Designing a minibinder against a DUF3024 family protein

The surface this binder covers belongs to a DUF3024 family protein from Actinomycetes. It is a stretch of strands bordered by loops and helical segments, presenting arginines, aromatic rings, threonines and a few acidic side chains.

Target sequence: MNAAASSAGGTQASTLPELDVARVERWCAARVPEQALHQVRVECEVAPRHLTIVERRAPYDEEQFGPEWTSFPIARLRYTKTRGEWSLYWRDRHLRFHAYDDRFAFAPSRDVEALLAEVDRDPTSIFWG

Starting minibinder, 88 residues: MDVEEVVAYFYENQGEDPPGESEIKNMGEVSIEEIDDPEDLLIYWAYVYAEVNGLPPNSSTFYYVLSLAKGMDFEEVKEKVRKLEKLR

Folding the sequences together gives this model.
């Protein structure tokens, strides 16, 4: 069944390392204690070349006409296949992403958990505010 | 994704997640022969284009390269970049 057809996918072929994606998803799930999951969640949105960490919040209760949860991007992790590296991005107040790089004394890393640790540490309050 | 799909992706999402200057500079450290991914090849092209023309390897240069890549396939891009690279 499984041919090692790891790249030639065509339309939505993912180049993202599956283990790294799982690590980010697990990290996201761990951000919110279980008793708060009905009001807030941290989720990982997967795209062909990047993961976006988003914070979702439940609609306000007395306004039941809008049942959809909001989605607010916190950080983005871009994958560079040739180098096997992840690059961290931060979102400005206009919802545009910028590289979190040398100006923050941070560099791309083969270890996605290093990026997650930096988002957790948030030394300038740029991710969580 | 092929080259056309990468170009379309970035045009549709312009301003959201372009490669940063460090990412582009780092791509310049690989050999073009190591590159088998269309997006990485376009990032590499942006690096080479910037170096040859004395420009900063930033997102503006990347979007310019995307405009040049319209209608090209991977091998066409790679050959064009090999020729440009000889001017470094």
């Amino acid at each position: 069944m499984n041919a090692a057809a790891s790249s030639a996918g065509g339309t939505q072929a993912s180049t993202l390392p599956e283990l790294d994606v799982a690590r980010v998803e697990r990290w996201c799930a761990a951000r919110v204690p279980e008793q708060a999951l009905h009001q807030v969640r941290v989720e990982c949105e997967v795209a062909p070349r990047h993961l976006t960490i988003v914070e979702r919040r439940a609609p306000y209760d007395e306004e039941q006409f809008g049942p959809e949860w909001t989605s607010f991007p916190i950080a983005r992790l871009r994958y560079t296949k040739t180098r096997g590296e992840w690059s961290l991005y931060w979102r400005d107040r206009h919802l545009r992403f910028h590289a979190y790089d040398d100006r923050f004394a941070f560099a791309p890393s083969r270890d996605v958990e290093a990026l997650l640790a930096e988002v957790d540490r948030d030394p300038t309050s740029i991710f969580w505010g | 994704m092929d080259v056309e799909e990468v170009v379309a992706y970035f045009y549709e999402n312009q301003g959201e997640d372009p490669p940063g200057e460090s990412e582009i500079k780092n791509m310049g450290e690989v050999s073009i022969e190591e590159i088998d991914d269309p997006e990485d090849l376009l990032i590499y092209w942006a690096y080479v284009y910037a170096e040859v023309n004395g420009l900063p390897p930033n997102s503006s240069t990347f979007y310019y390269v995307l405009s040049l890549a319209k209608g090209m396939d991977f091998e066409e891009v790679k050959e064009k970049v090999r020729k440009l690279e000889k001017l470094r």

All structures and outcomes here are computed, not measured, with each effect inferred by comparing how predicted interfaces score. Each step alters the current lead, the best binder so far, and only improvements are carried forward.

Problem 1. What does N26E, in the binder's second helix, do?

Solution. Predicted affinity falls sharply. N26 rests against target R83, so an acid might seem suitable, but the variant has no reliable pose. The contacts do not explain why.

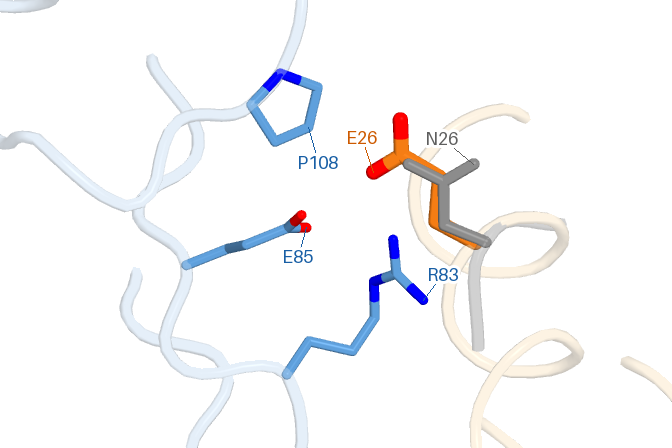
N26E overlaid on the earlier pose near target R83, E85 and P108, with the old side chain gray, the new one orange and target residues blue. Here and below, any dashes link polar atoms that lie close in one sampled model; the discussion ignores those that don't recur across predictions.

Problem 2. How does Y9I fare in the first helix?

Solution. It brings a large predicted loss, and placement becomes uncertain. Y9 hydrogen-bonds to target H50, a probably important link that isoleucine's hydrocarbon side chain cannot make.

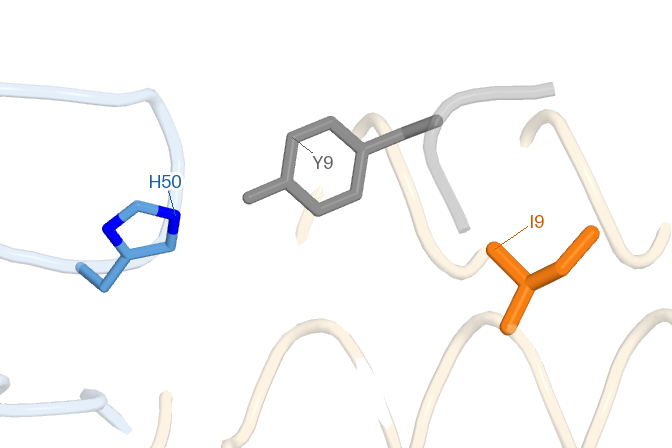
Y9I overlaid on the earlier pose beside target H50.

Problem 3. What follows from E16A/D17Y/D40Q, spanning a loop and the third helix?

Solution. The set is computed to be unfavorable, with no dependable pose. In the current lead, E16 pairs backbones with target F97, D17 engages target H50 and R76, and D40 holds target R49, K81 and T82. Removing acids from this basic surface may be responsible, though no substitution is isolated.

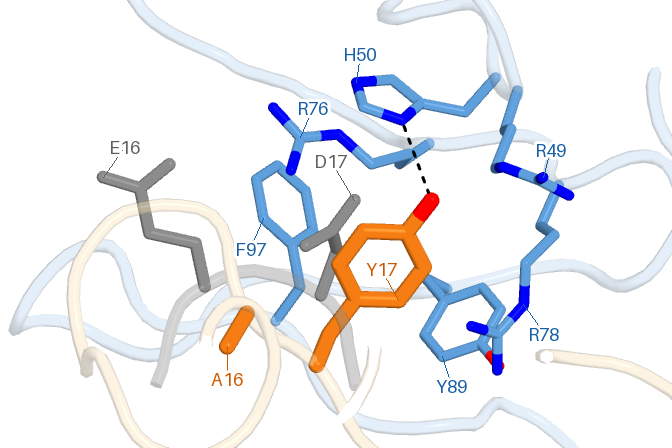
D17Y and E16A with target H50, R76 and F97.

Problem 4. What about V30N/D40H/I43W, in a loop and the third helix?

Solution. The variant is far inferior by the score and cannot be placed reliably. It replaces V30, which nestles against target T82 and R83, removes D40's charge, and enlarges I43, which only grazes target R78. Any of these could contribute.

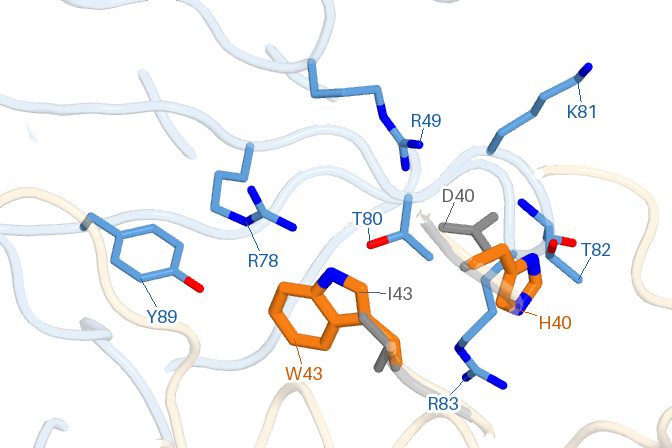
D40H and I43W overlaid on the earlier pose near target R49, R78 and T82.

Problem 5. How does D37I, just before the third helix, affect the design?

Solution. It is predicted to diminish binding greatly, leaving the pose unresolved. D37 forms a salt bridge with target R49 and lies against target K81. Isoleucine could offer packing but cannot pair charges.

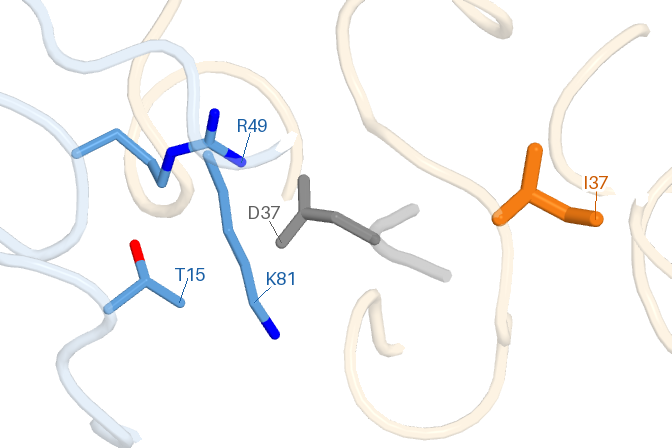
D37I overlaid on the earlier pose with target T15, R49 and K81.

Problem 6. What does E16D do in the loop after the first helix?

Solution. Predicted affinity rises, and this becomes the current lead. D16 keeps the backbone hydrogen bond with target F97 and adds a salt bridge to target R76, while binder S22 gains contact with target P108. The shorter side chain apparently positions the same charge better.

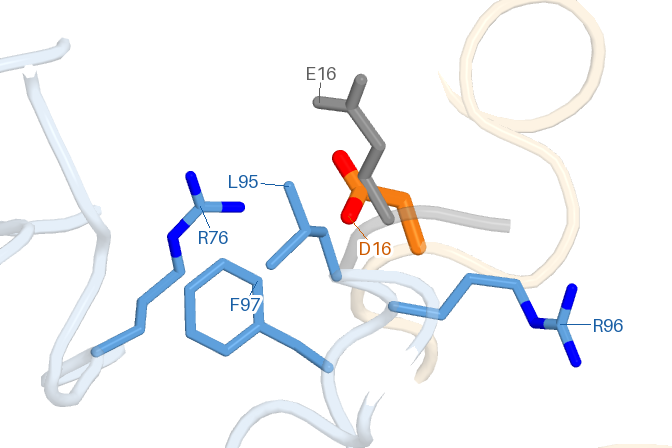
E16D with target R76 and F97.

Problem 7. What is the effect of D40Y in the third helix?

Solution. The predicted loss is large, and no trustworthy pose emerges. D40 pairs with target R49 and hydrogen-bonds to the target's K81 and T82 backbone and T82 side chain. A bulky, neutral ring seems unable to take over that network.

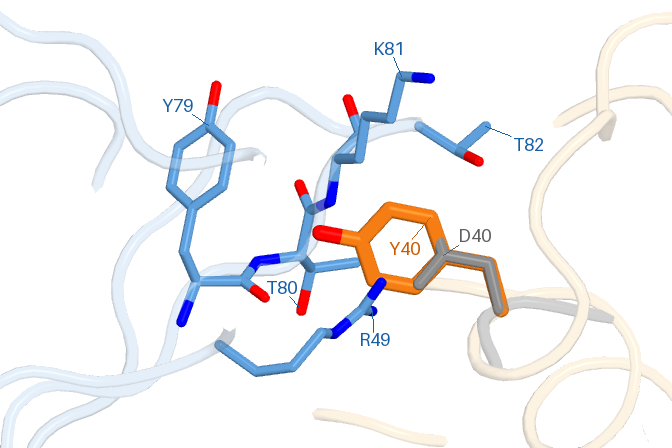
D40Y overlaid on the earlier pose with target R49, K81 and T82.

Problem 8. How does the loop substitution D16N fare?

Solution. Predicted affinity falls steeply, and the docking is uncertain. Asparagine retains aspartate's size and could still pair backbones with target F97, so losing the charge that faces target R76 is the likely cause.

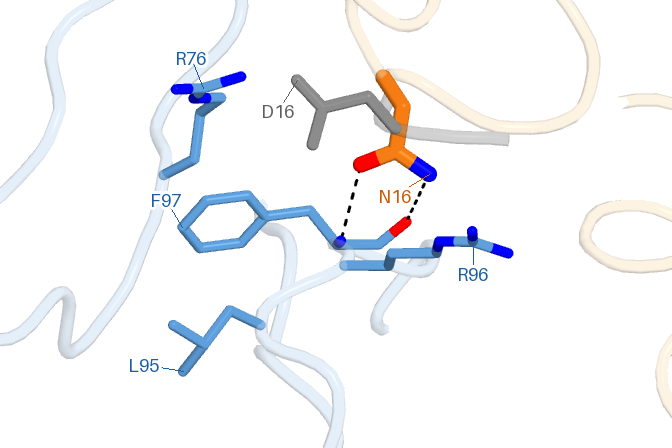
D16N with target R76 and F97.

Problem 9. What does M27L do in the second helix?

Solution. It is inferior by the score. M27 lies against target T82 and R83, whereas leucine meets T80 and T82. Binder S22 gains a hydrogen bond to target D101 and binder D37 touches target K81, but binder D17 loses its packing with target Y89. Flexible methionine may fit better than branched leucine.

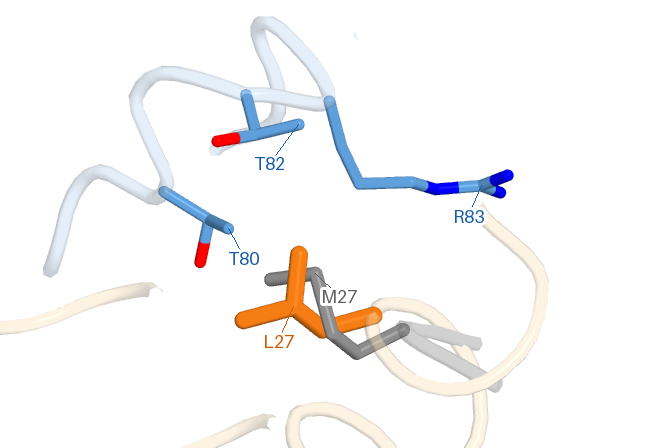
M27L with target T80, T82 and R83.

Problem 10. What comes of the loop substitutions D16Y/D17V/D36Y?

Solution. Together they are predicted to diminish binding. Y16 now leans on target R49 and H50, V17 on target R76, Y89 and F97, and Y36 finds no lasting partner. The replaced acids' salt bridges to target R76 and K81 vanish, as do the backbone pairing with F97 and binder D40's bridge to R49. New packing and backbone hydrogen bonds from binder G15 and G20 seem to compensate only partly.

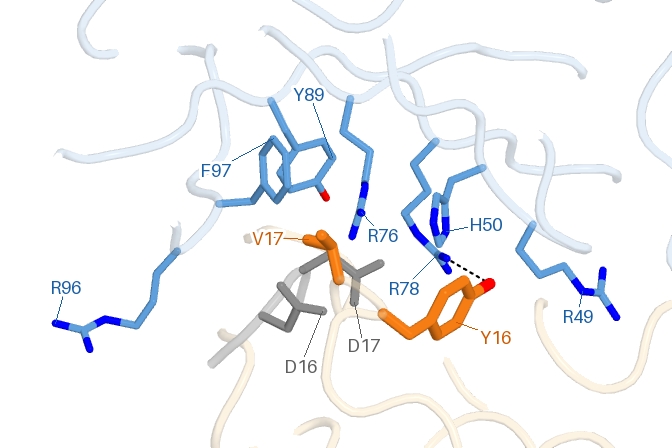
D17V and D16Y with target R49, H50, R76, Y89 and F97.

Problem 11. What happens with D37L, ahead of the third helix?

Solution. It is computed to be strongly unfavorable, with no settled pose. Leucine, like isoleucine, cannot form the salt bridge to target R49, suggesting that the missing acid matters more than how its replacement branches.

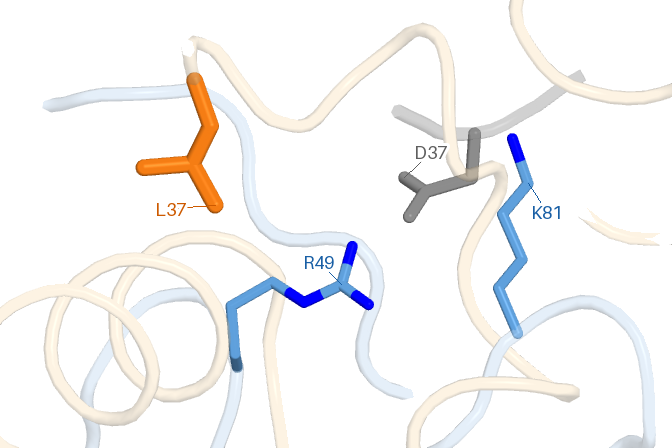
D37L overlaid on the earlier pose with target R49 and K81.

Problem 12. How does K25Y fare in the second helix?

Solution. Predicted affinity falls a long way, and placement becomes doubtful. K25 merely brushes target D102, so its contacts do not account for a loss this size.

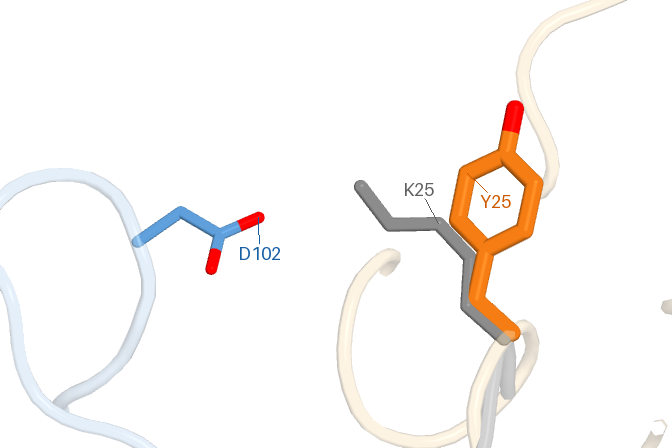
K25Y overlaid on the earlier pose beside target D102.

Problem 13. What does the third-helix substitution D40Q do alone?

Solution. It gives a large predicted loss and no reliable complex. Glutamine can hydrogen-bond, but it is longer than aspartate and neutral, probably a poor match for target R49 and the backbone of K81 and T82.

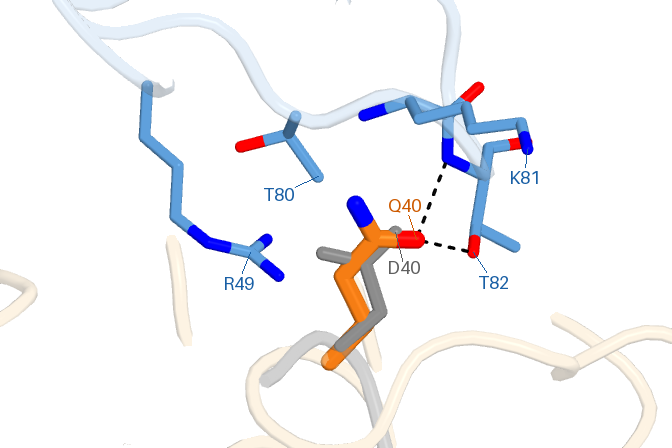
D40Q with target R49, K81 and T82.

Problem 14. What about S22G/E34N/D40N, across the second helix, a loop and the third helix?

Solution. The variant is far inferior by the score, its pose undetermined. Glycine removes a side chain sitting among target D101, D102 and P108, while E34 only skims target T82. D40N neutralizes the partner of target R49, which fits earlier losses, but its share cannot be separated.

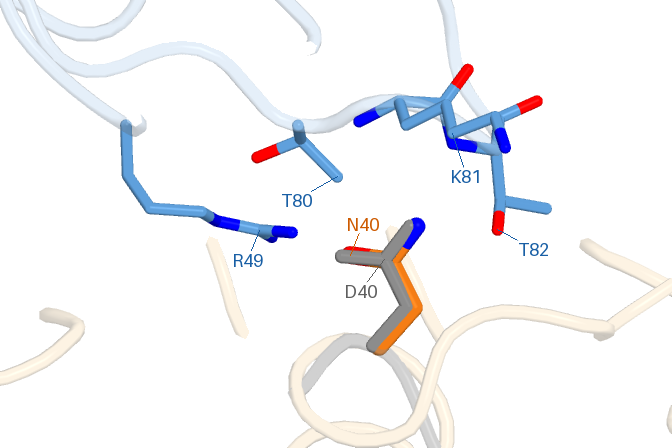
D40N overlaid on the earlier pose with target R49, K81 and T82.

Problem 15. What follows from Q14E/E21R/A46S, in a loop, the second helix and the third helix?

Solution. The set is predicted to boost binding and joins the current lead. E21 hardly reaches target D101, whereas R21 hydrogen-bonds to it through the binder's backbone. Arginine may also relieve repulsion near target D101 and D102. Positions 14 and 46 make no persistent contact before or after, and binder N26 loses touch with target R83. The credit belongs to the whole set.

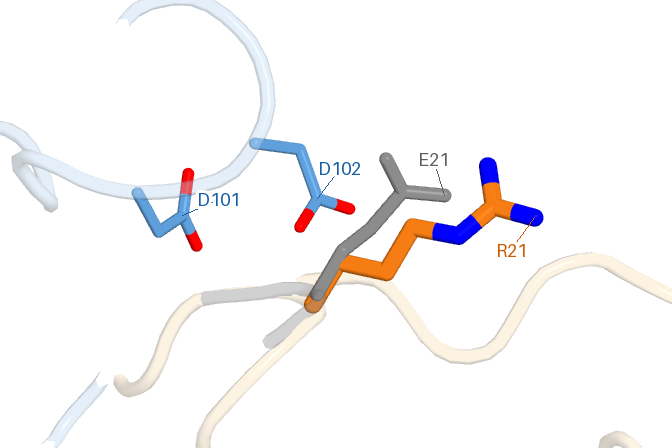
E21R with target D101 and D102.

Problem 16. How does G20V/E29W/I43E fare, in a loop and the second and third helices?

Solution. It is computed to be highly unfavorable, with no credible docking. Valine may crowd target Y89, A99 and D101, which G20 just approaches. Tryptophan forfeits E29's salt bridge to target R83, and glutamate puts charge where I43 has no stable target contact. The causes remain entangled.

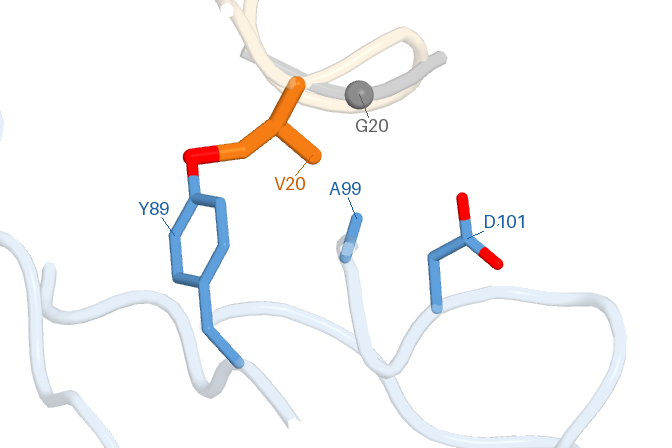
G20V with target Y89, A99 and D101.

Problem 17. What does I43M do in the third helix?

Solution. It yields a predicted gain and is kept. Where I43 lacks a steady partner, methionine lightly touches target R49 and T80. Binder N26 and D37 also regain packing against target R83 and K81, respectively, so the benefit may be indirect.

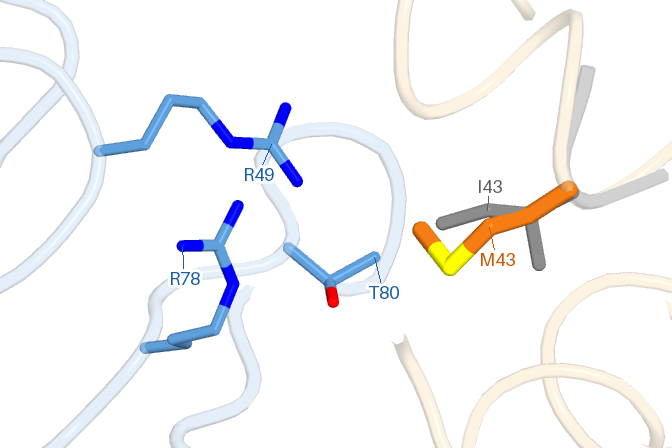
I43M with target R49, R78 and T80.

The overall best design carries Q14E/E16D/E21R/I43M/A46S. It is far superior to the start by the score, and its interface is predicted with confidence.

Final sequence: MDVEEVVAYFYENEGDDPPGRSEIKNMGEVSIEEIDDPEDLLMYWSYVYAEVNGLPPNSSTFYYVLSLAKGMDFEEVKEKVRKLEKLR

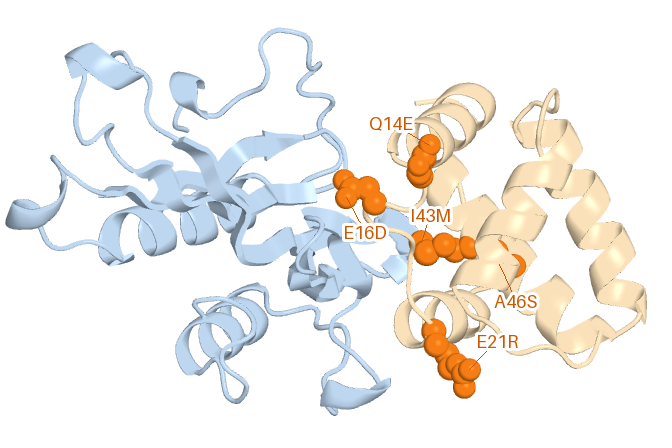
The final complex, with the target pale blue, the binder pale orange and side chains that differ from the start as orange spheres.

The predictions favor a binder that meets this target's basic residues with precisely placed acids. The clearest cases are binder D16 facing target R76, and binder D37 and D40 facing target R49, with D40 also holding the target backbone at K81 and T82. Binder D17, E29, D36 and E39 extend the modelled salt bridges, though none is tested alone.

Around these, the predictions favor a hydrogen-bonding tyrosine at binder position 9, asparagine at 26, lysine at 25, and flexible methionines at 27 and 43. Near the target's acidic D101 and D102, they support serine at 22 and arginine at 21, on evidence from combined substitutions only. They argue against trading interface aspartates for hydrophobic or aromatic residues, and at positions 16 and 40 even for neutral amides.